Q: The target is the AsmA-like C-terminal domain-containing protein from Olavius algarvensis associated proteobacterium Delta 3, and a minibinder is being redesigned against it. What are the two sequences?

Target: MTVTSHVSNLNLETLSEGTLPGDVLISGTVDGKVTLNAPTQKPWLATYDVTLANFRTTHPAAGSFSRQPVSGNITGSAIIGSGQIRFKDTSIRSAMFRAEVRGVCIPHRPISSSRLELTVNLQSTSTAAITGTGRPPKSARTDTNLLKGPISFKIRGTLDNPSVRMTLPAD

Starting binder: SLAKILKKILRIIVKKRPSTAIFDIINIVQAVNQAKDKESLKDFMIDIIEYLKDDLGYDPEAAEELYEEVLDN

The two are predicted to dock like this:
């Protein structure tokens, strides 16, 4: 059985309310395509290709450096079964960064107590200027990426109280 | 270098508030990429150091050393 859903104007603030640590808020909208392949007697496969519009994360302490919203794309797949969601190949791409997500979420009730065992590789990038078209455009920023490789996060614990271990790139 | 100072700042954030650190770090990465020149980047890094001191309880003397390191670069 294969089901394809089109998501339109899905509000992140509403969806995430009460699920994140402390008083962190996220905002933005999601539009795109989600396909679920749900065969009998096998784990389900979800694939997704969605646009994230005007993404911003804020919390009261971070207001002074909270920055302009970012738009981007989320593509990937996950295996759903045995009480868990395993992210196979999830990529989040924007003009400012890209992130690759792997690992497992164990859903619980309430959703905020869901367990996480994730690895996130976050890289600062100017995708259109560097990787896709060769030379940077004339109006591109001239400051270089201060981090010369990805930041890796290992995330464990619960959605509302994760434990995070960070690895920074070498100098 | 500004890169070494930034790495030190990111480590402080993870140590002081691990449950929300990833959100702070995403915002910082975005802002660093949005900075139009080195002086804007230094101004932003000063703002982050104020956040460490005022909101994360980072030691004021250590914060002053970070300020001086930023200004010297």
């Amino acid at each position: 059985m294969t089901v394809t859903s089109h998501v339109s104007n899905l509000n992140l603030e509403t969806l995430s309310e009460g699920t994140l640590p402390g008083d962190v808020l996220i905002s933005g909208t999601v539009d795109g395509k989600v396909t679920l392949n749900a065969p009998t007697q096998k784990p389900w496969l979800a694939t997704y290709d969605v646009t994230l519009a005007n993404f911003r994360t804020t919390h009261p302490a971070a207001g002074s450096f909270s920055r302009q919203p970012v738009s981007g794309n989320i593509t990937g797949s996950a295996i759903i079964g045995s009480g868990q969601i395993r992210f196979k190949d999830t990529s989040i791409r924007s003009a400012m960064f890209r992130a690759e997500v792997r690992g497992v979420c164990i859903p619980h009730r309430p959703i905020s107590s869901s367990r996480l065992e994730l690895t996130v590789n976050l890289q600062s990038t100017s995708t259109a200027a560097i990787t896709g078209t060769g030379r940077p455009p004339k109006s591109a920023r001239t400051d270089t990426n201060l981090l010369k490789g990805p930041i890796s996060f290992k995330i464990r614990g619960t959605l509302d109280n994760p434990s995070v271990r960070m690895t920074l790139p070498a100098d | 270098s500004l890169a070494k100072i930034l790495k030190k700042i990111l480590r402080i954030i993870v140590k002081k508030r691990p449950s929300t650190a990833i959100f702070d770090i995403i915002n910082i990465v975005q802002a660093v990429n949005q900075a139009k020149d080195k002086e804007s980047l230094k101004d932003f890094m000063i703002d982050i150091i104020e956040y460490l001191k005022d909101d994360l309880g980072y030691d004021p003397e250590a914060a002053e050393e970070l300020y001086e390191e930023v200004l010297d670069n």

A: Those are the chains. Everything said here about structure and binding is computed; no laboratory measurement stands behind it.

Q: Each trial changes the reference, meaning the best design so far, and replaces it only if the prediction improves. Trial 1 is N27Q + L71E: position 27 is in the binder's helix 2, position 71 in helix 4. What happens?

A: Predicted affinity rises, so both substitutions enter the reference. N27 hydrogen-bonds to the backbone of target T57 and touches target F65. Q27 instead lies against target R67 and bonds to the backbone of target Q68. Perhaps the longer side chain, still an amide, reaches a polar partner that N27 could not. Position 71 has no steady contact before or after, but the pair was not separated.

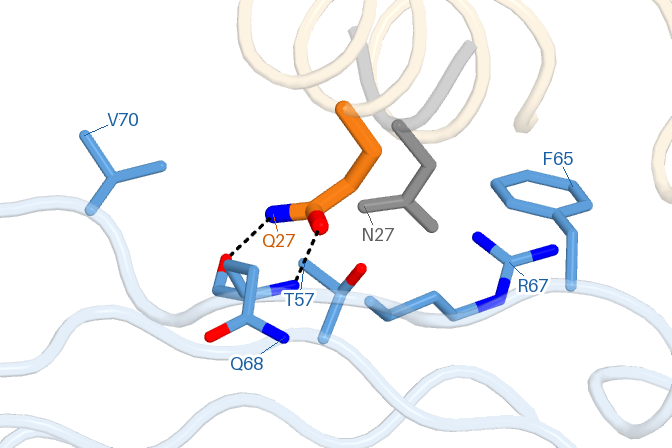
N27Q in the binder, old side chain gray and new one orange, with target residues T57, F65, R67, Q68 and V70 in blue. In every panel, a dashed line is a polar contact in that particular model; the discussion ignores those that don't recur across predictions.

Q: Trial 2 is L10I + I22A, in helices 1 and 2. Both residues stay nonpolar. Does that suffice?

A: No, predicted affinity falls steeply, and the reference stands. I10 still meets target M166 and adds target L147 and L168. I22 sits against target V120 and F153, whereas A22 only grazes F153. The likelier weak point is the small alanine, which offers less nonpolar surface, though the two changes came together.

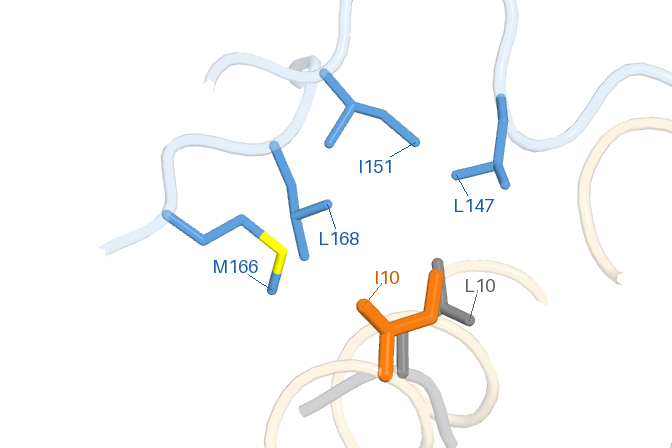
L10I in the binder, with target residues L147, I151, M166 and L168.

Q: Trial 3 is T20L + D47L, with position 20 in the loop before helix 2 and position 47 in helix 3. Do two more nonpolar side chains help?

A: Predicted affinity falls, so neither is kept. L20 holds the same contact with target V24 that T20 had. D47 rests against target F65, while L47 has only a glancing contact with target S64. That lost contact may matter, but the trial cannot say which substitution costs more.

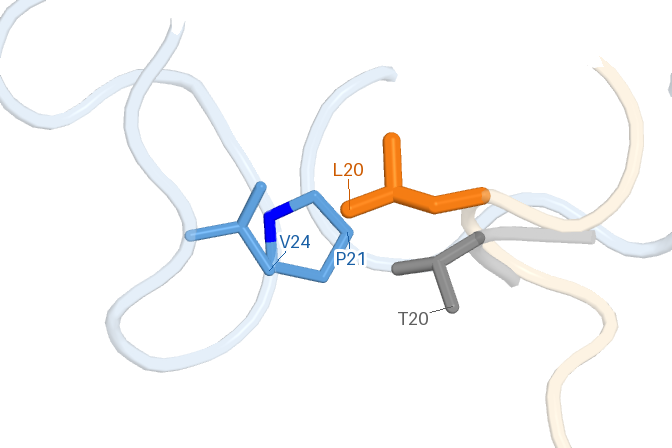
T20L in the binder, with target residues P21 and V24.

Q: Trial 4 is I26E + K38D. It puts an acid in the middle of helix 2 and swaps a base for an acid in helix 3. What then?

A: Predicted affinity holds about level, which is not enough to replace the reference. E26 keeps the contacts of I26 with target F97 and L122. K38 has slight contact with target D143 and T144, and D38 has slight contact with target R141. The contacts do not explain why a charge is tolerated beside two nonpolar target residues.

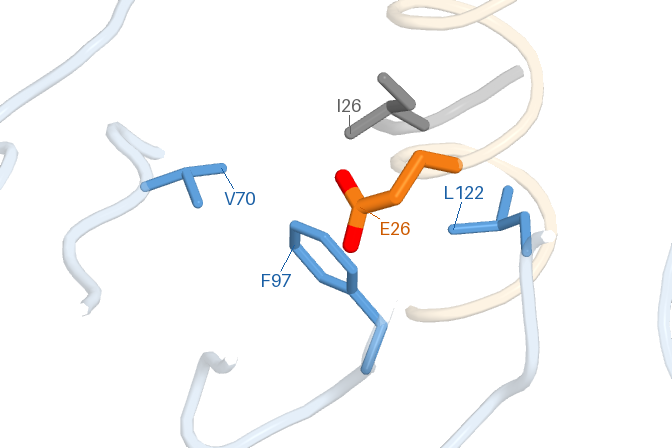
I26E in the binder, with target residues V70, F97 and L122.

Q: Trial 5 is R11L + N33Q. R11 is in helix 1 and N33 in helix 2. N33Q lengthens an amide, just as N27Q did. Is the result similar?

A: This time predicted affinity falls. The side chain of N33 hydrogen-bonds to target S124 and to the backbones of target M96 and T125; Q33 keeps only the T125 bond. N33's own backbone also loses a bond to target K138. L11 still touches target L168 and adds M166. Fewer hydrogen bonds at position 33 could account for the drop, but R11L may contribute.

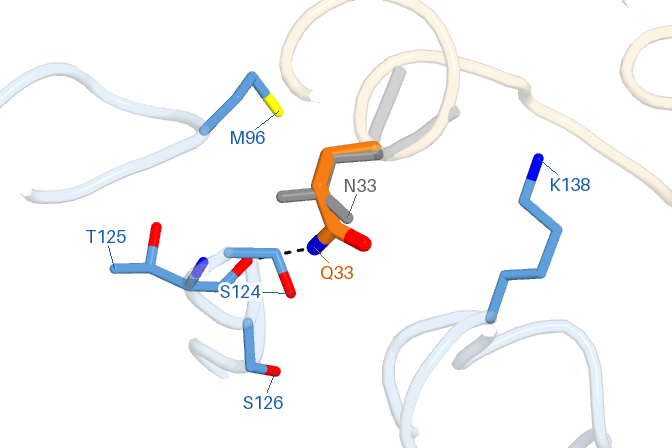
N33Q in the binder, with target residues M96, S124, T125, S126 and K138.

Q: Trial 6 is F23I + D24E, neighbours near the start of helix 2. One loses its aromatic ring and the other keeps its charge. Which way does it go?

A: Neither way: predicted affinity is about unchanged, and the reference stays. I23 still packs against target F55 and T57, as F23 does. D24 forms a salt bridge with target R67, which E24 gives up for a faint contact with target F65. Position 23 seems to need nonpolar surface more than a ring.

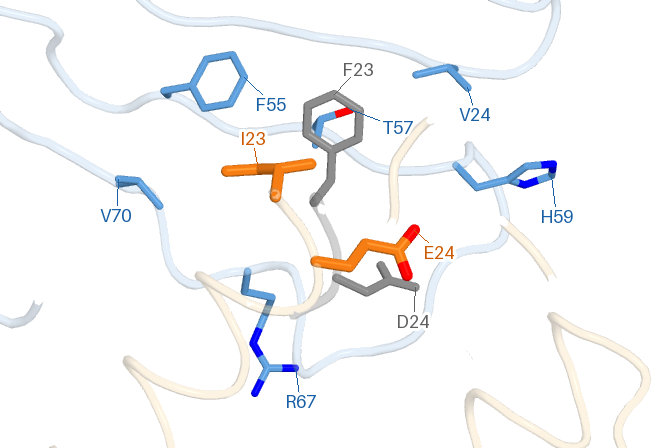
F23I and D24E in the binder, with target residues V24, F55, T57, H59, R67 and V70.

Q: Trial 7 is R17F + I26L. R17 is in the loop after helix 1, and position 26 returns with a nonpolar replacement. Is that better than the acid?

A: Predicted affinity falls. R17 pairs with target D23 and lies on target H59; F17 has no steady contact. L26 keeps target F97 but not L122. Phenylalanine has no charge to pair with D23, a plausible cost, although I26L was changed alongside it.

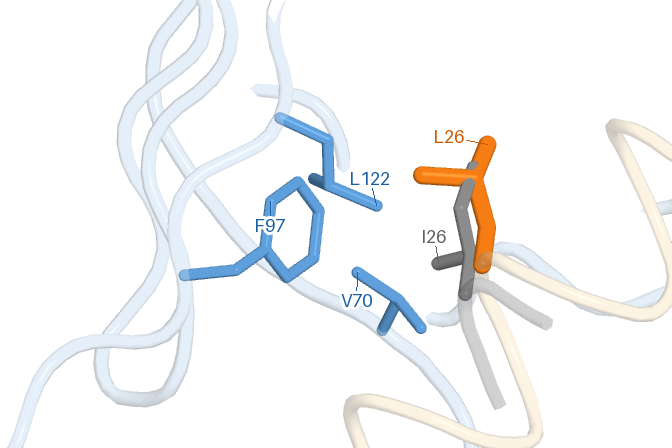
I26L in the binder, with target residues V70, F97 and L122.

Q: Trial 8 is F23L + Y58I. Position 23 gets another aliphatic side chain, and position 58 lies in the loop before helix 4. What is the effect?

A: There is almost none; predicted affinity stays level and the reference is unchanged. L23 makes the same contacts with target F55 and T57 as F23. Position 58 has no steady target contact with either residue. This again suggests that nonpolar character is enough at position 23.

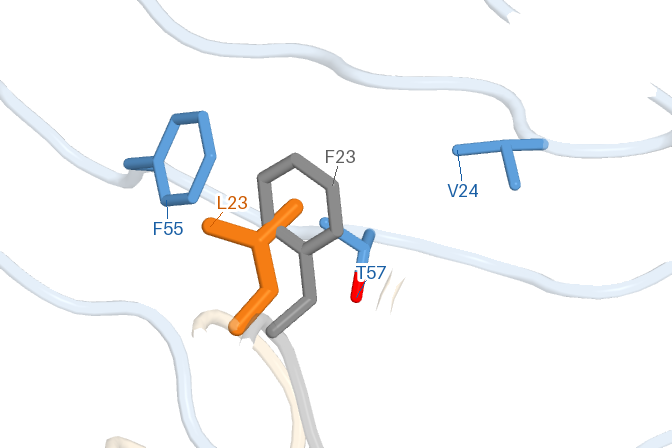
F23L in the binder, with target residues V24, F55 and T57.

Q: Trial 9 is I22V + Q30N, both in helix 2. Each side chain gets slightly shorter and keeps its character. Does the interface tolerate it?

A: It does more than that: predicted affinity rises, and both substitutions join the reference. V22 keeps target F153 and exchanges V120 for I155. Q30 touches only target M96, while N30 bonds to the backbone of target Q68 and packs on target V70 and F97. The new hydrogen bond may help, but the credit cannot be divided between the two.

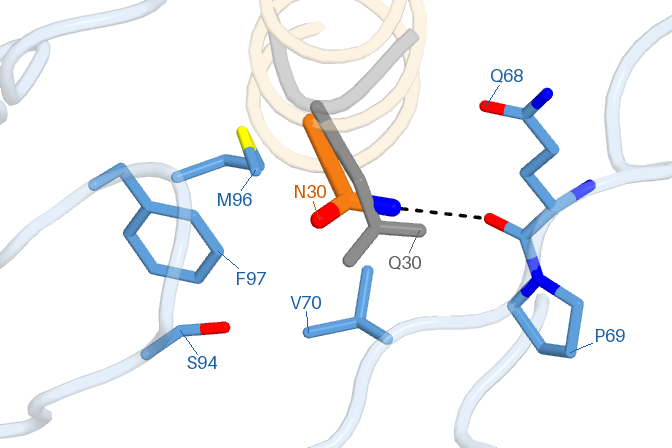
Q30N in the binder, with target residues Q68, P69, V70, S94, M96 and F97.

Q: Trial 10 is V22T + Q27G, touching two positions already changed. Threonine is close to valine in size, and glycine has no side chain. How does it fare?

A: Badly: predicted affinity drops by a large margin. T22 keeps target F153 but not I155. Q27 now packs on target R56 and bonds to both the side chain and the backbone of target T57; G27 merely brushes target F65 and S66. Without a side chain, glycine cannot make those bonds. The threonine's polarity may also hurt, and the trial does not separate them.

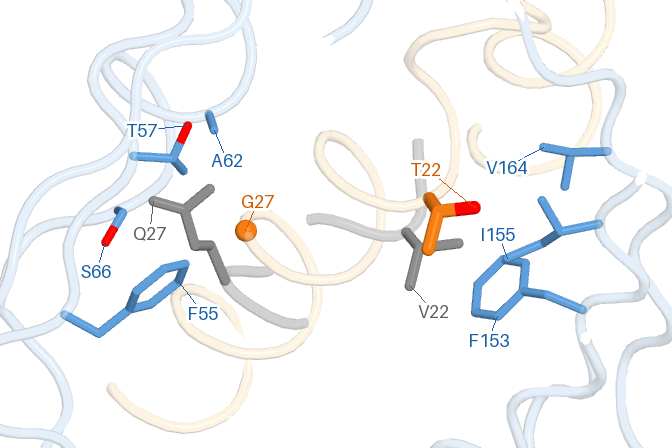
Q27G and V22T in the binder, with target residues F55, T57, A62, S66, F153, I155 and V164.

Q: Trial 11 is A31G + L41Y. One trims helix 2, and the other puts a ring with a hydroxyl in helix 3. What changes?

A: Predicted affinity barely moves, so the reference stays. A31 touches target Q68, and G31 touches nothing steadily. L41 packs on target L146; Y41 moves to target T144 and hydrogen-bonds to its backbone. The new polar contact may offset the lost nonpolar ones.

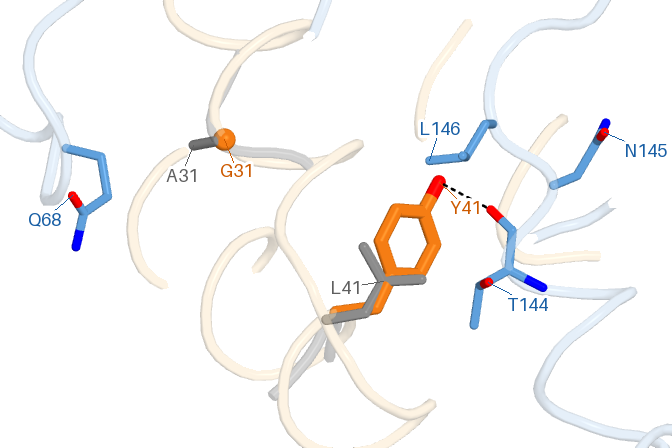
L41Y and A31G in the binder, with target residues Q68, T144, N145 and L146.

Q: Trial 12 is L6V + I48K, a trim in helix 1 and a positive charge in helix 3. What is the outcome?

A: Predicted affinity falls heavily. L6 spans target L146 and L147, and V6 reaches only L147. I48 packs on target F65, where K48 finds no steady contact. Both changes remove nonpolar contact, a reasonable explanation for the loss, but their shares are unknown.

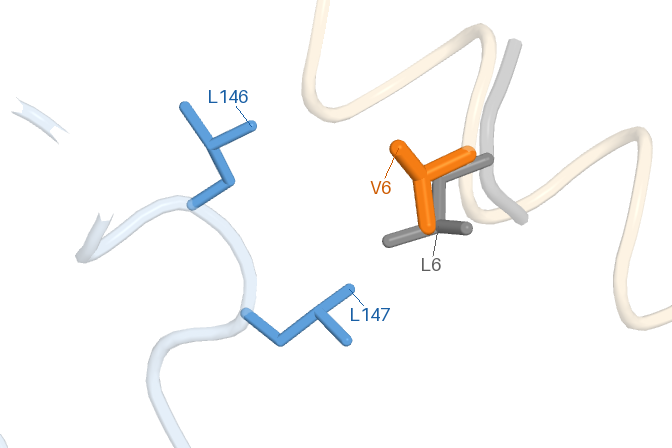
L6V in the binder, with target residues L146 and L147.

Q: Trial 13 is L2V + L6N, both in helix 1. Position 6 now gets a polar side chain. Does it fare differently?

A: No, predicted affinity again falls far below the reference. V2 leaves target L146 for target D143, and N6 keeps L146 but not L147. Binder A3 and L41 also lose L146. A polar amide is probably a poor match for those two target leucines, though L2V shares the trial.

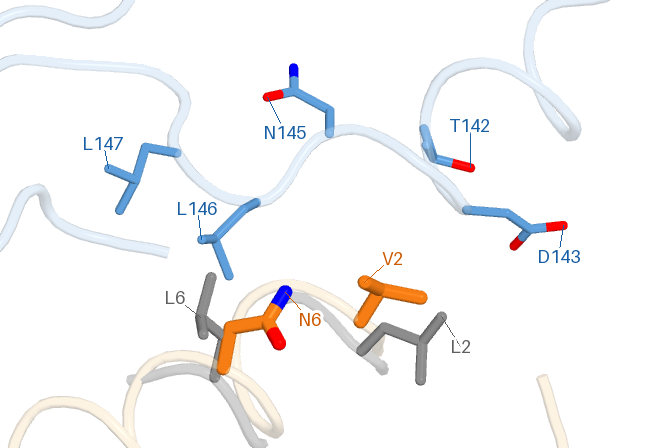
L2V and L6N in the binder, with target residues T142, D143, N145, L146 and L147.

Q: Trial 14 is I25F + A31Y, which puts two larger aromatic side chains in helix 2. Does the extra surface pay?

A: It does not; predicted affinity falls sharply. F25 keeps target F153 and adds M166, while Y31 swaps target Q68 for F65. Meanwhile, binder D24, Q27 and V32 lose their contacts with target F65, R56 and L146. The added bulk may disturb these neighbours, but which ring is responsible is unclear.

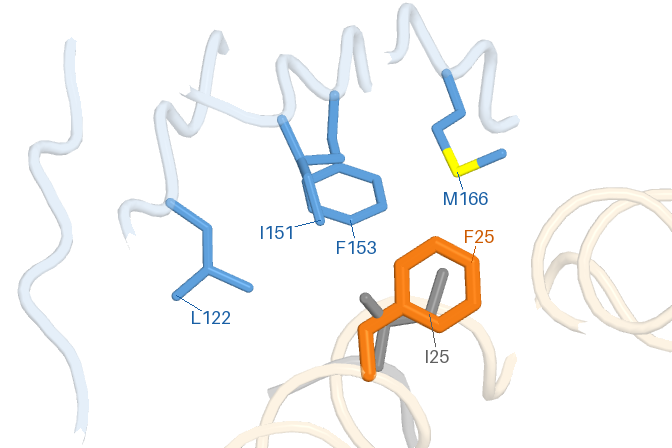
I25F in the binder, with target residues L122, I151, F153 and M166.

Q: Trial 15 is L2F + L10E, at two helix 1 positions seen before. What do a ring and an acid do there?

A: Predicted affinity falls steeply, and the modelled pose shifts. F2 still meets target L146. E10 still touches target M166 and bonds to its backbone, but binder A3 and L6 lose L146. A charge placed against nonpolar M166 is a likely problem, with L2F's part unresolved.

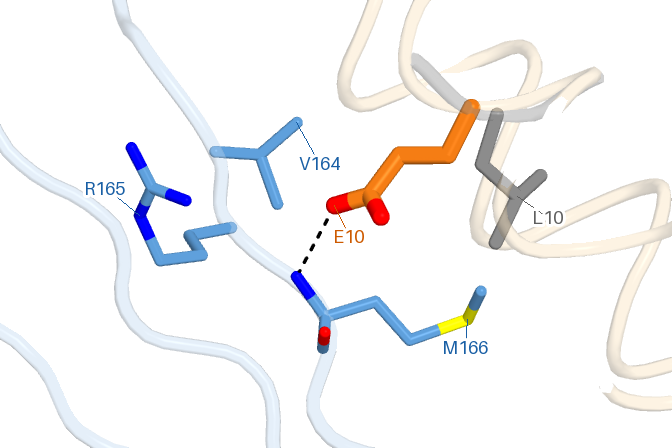
L10E in the binder, the old binder laid onto the new pose, with target residues V164, R165 and M166.

Q: Which design is best overall?

A: The reference set in trial 9, carrying I22V, N27Q, Q30N and L71E. Its predicted affinity is far above that of the starting design.

Final binder: SLAKILKKILRIIVKKRPSTAVFDIIQIVNAVNQAKDKESLKDFMIDIIEYLKDDLGYDPEAAEELYEEVEDN

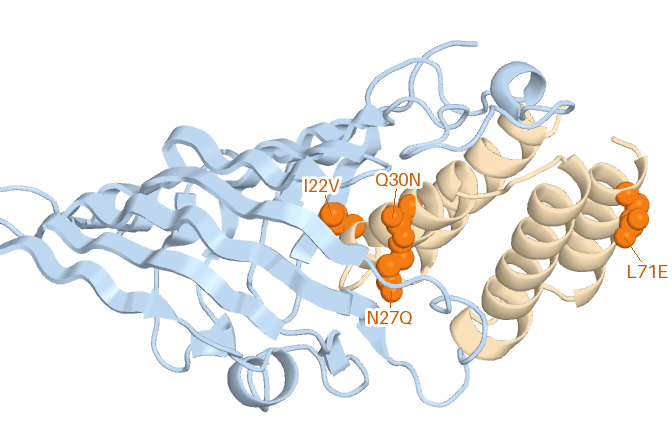
The whole final complex, target pale blue and binder pale orange, with the side chains that differ from the start as orange spheres.

Q: What does this target want from a binder?

A: The predictions favor a nonpolar face on helix 1. L2 and L6 meet target L146, L6 also meets L147, and L10 meets M166. Every replacement tried at these three came in a trial that fell sharply, always with a partner, so keeping leucine is the cautious choice.

In helix 2, position 22 favors a branched nonpolar side chain, valine above all, facing target F153 and I155; alanine and threonine appeared only in steep losses. Position 23 accepts phenylalanine, isoleucine or leucine against F55 and T57. Positions 27, 30 and 33 favor amides of particular lengths: glutamine at 27, and asparagine at 30 and 33, where they hydrogen-bond to the target. Position 26 is less clear, since glutamate was neutral and leucine came with a loss.

At the edges, R17 suits target D23 and H59, and I48 suits F65. The predictions advise against removing side chains that hydrogen-bond, placing charge against M166 or F65, and adding large rings at positions 25 and 31 together. Most of these warnings come from paired substitutions, so single changes would be needed to confirm them.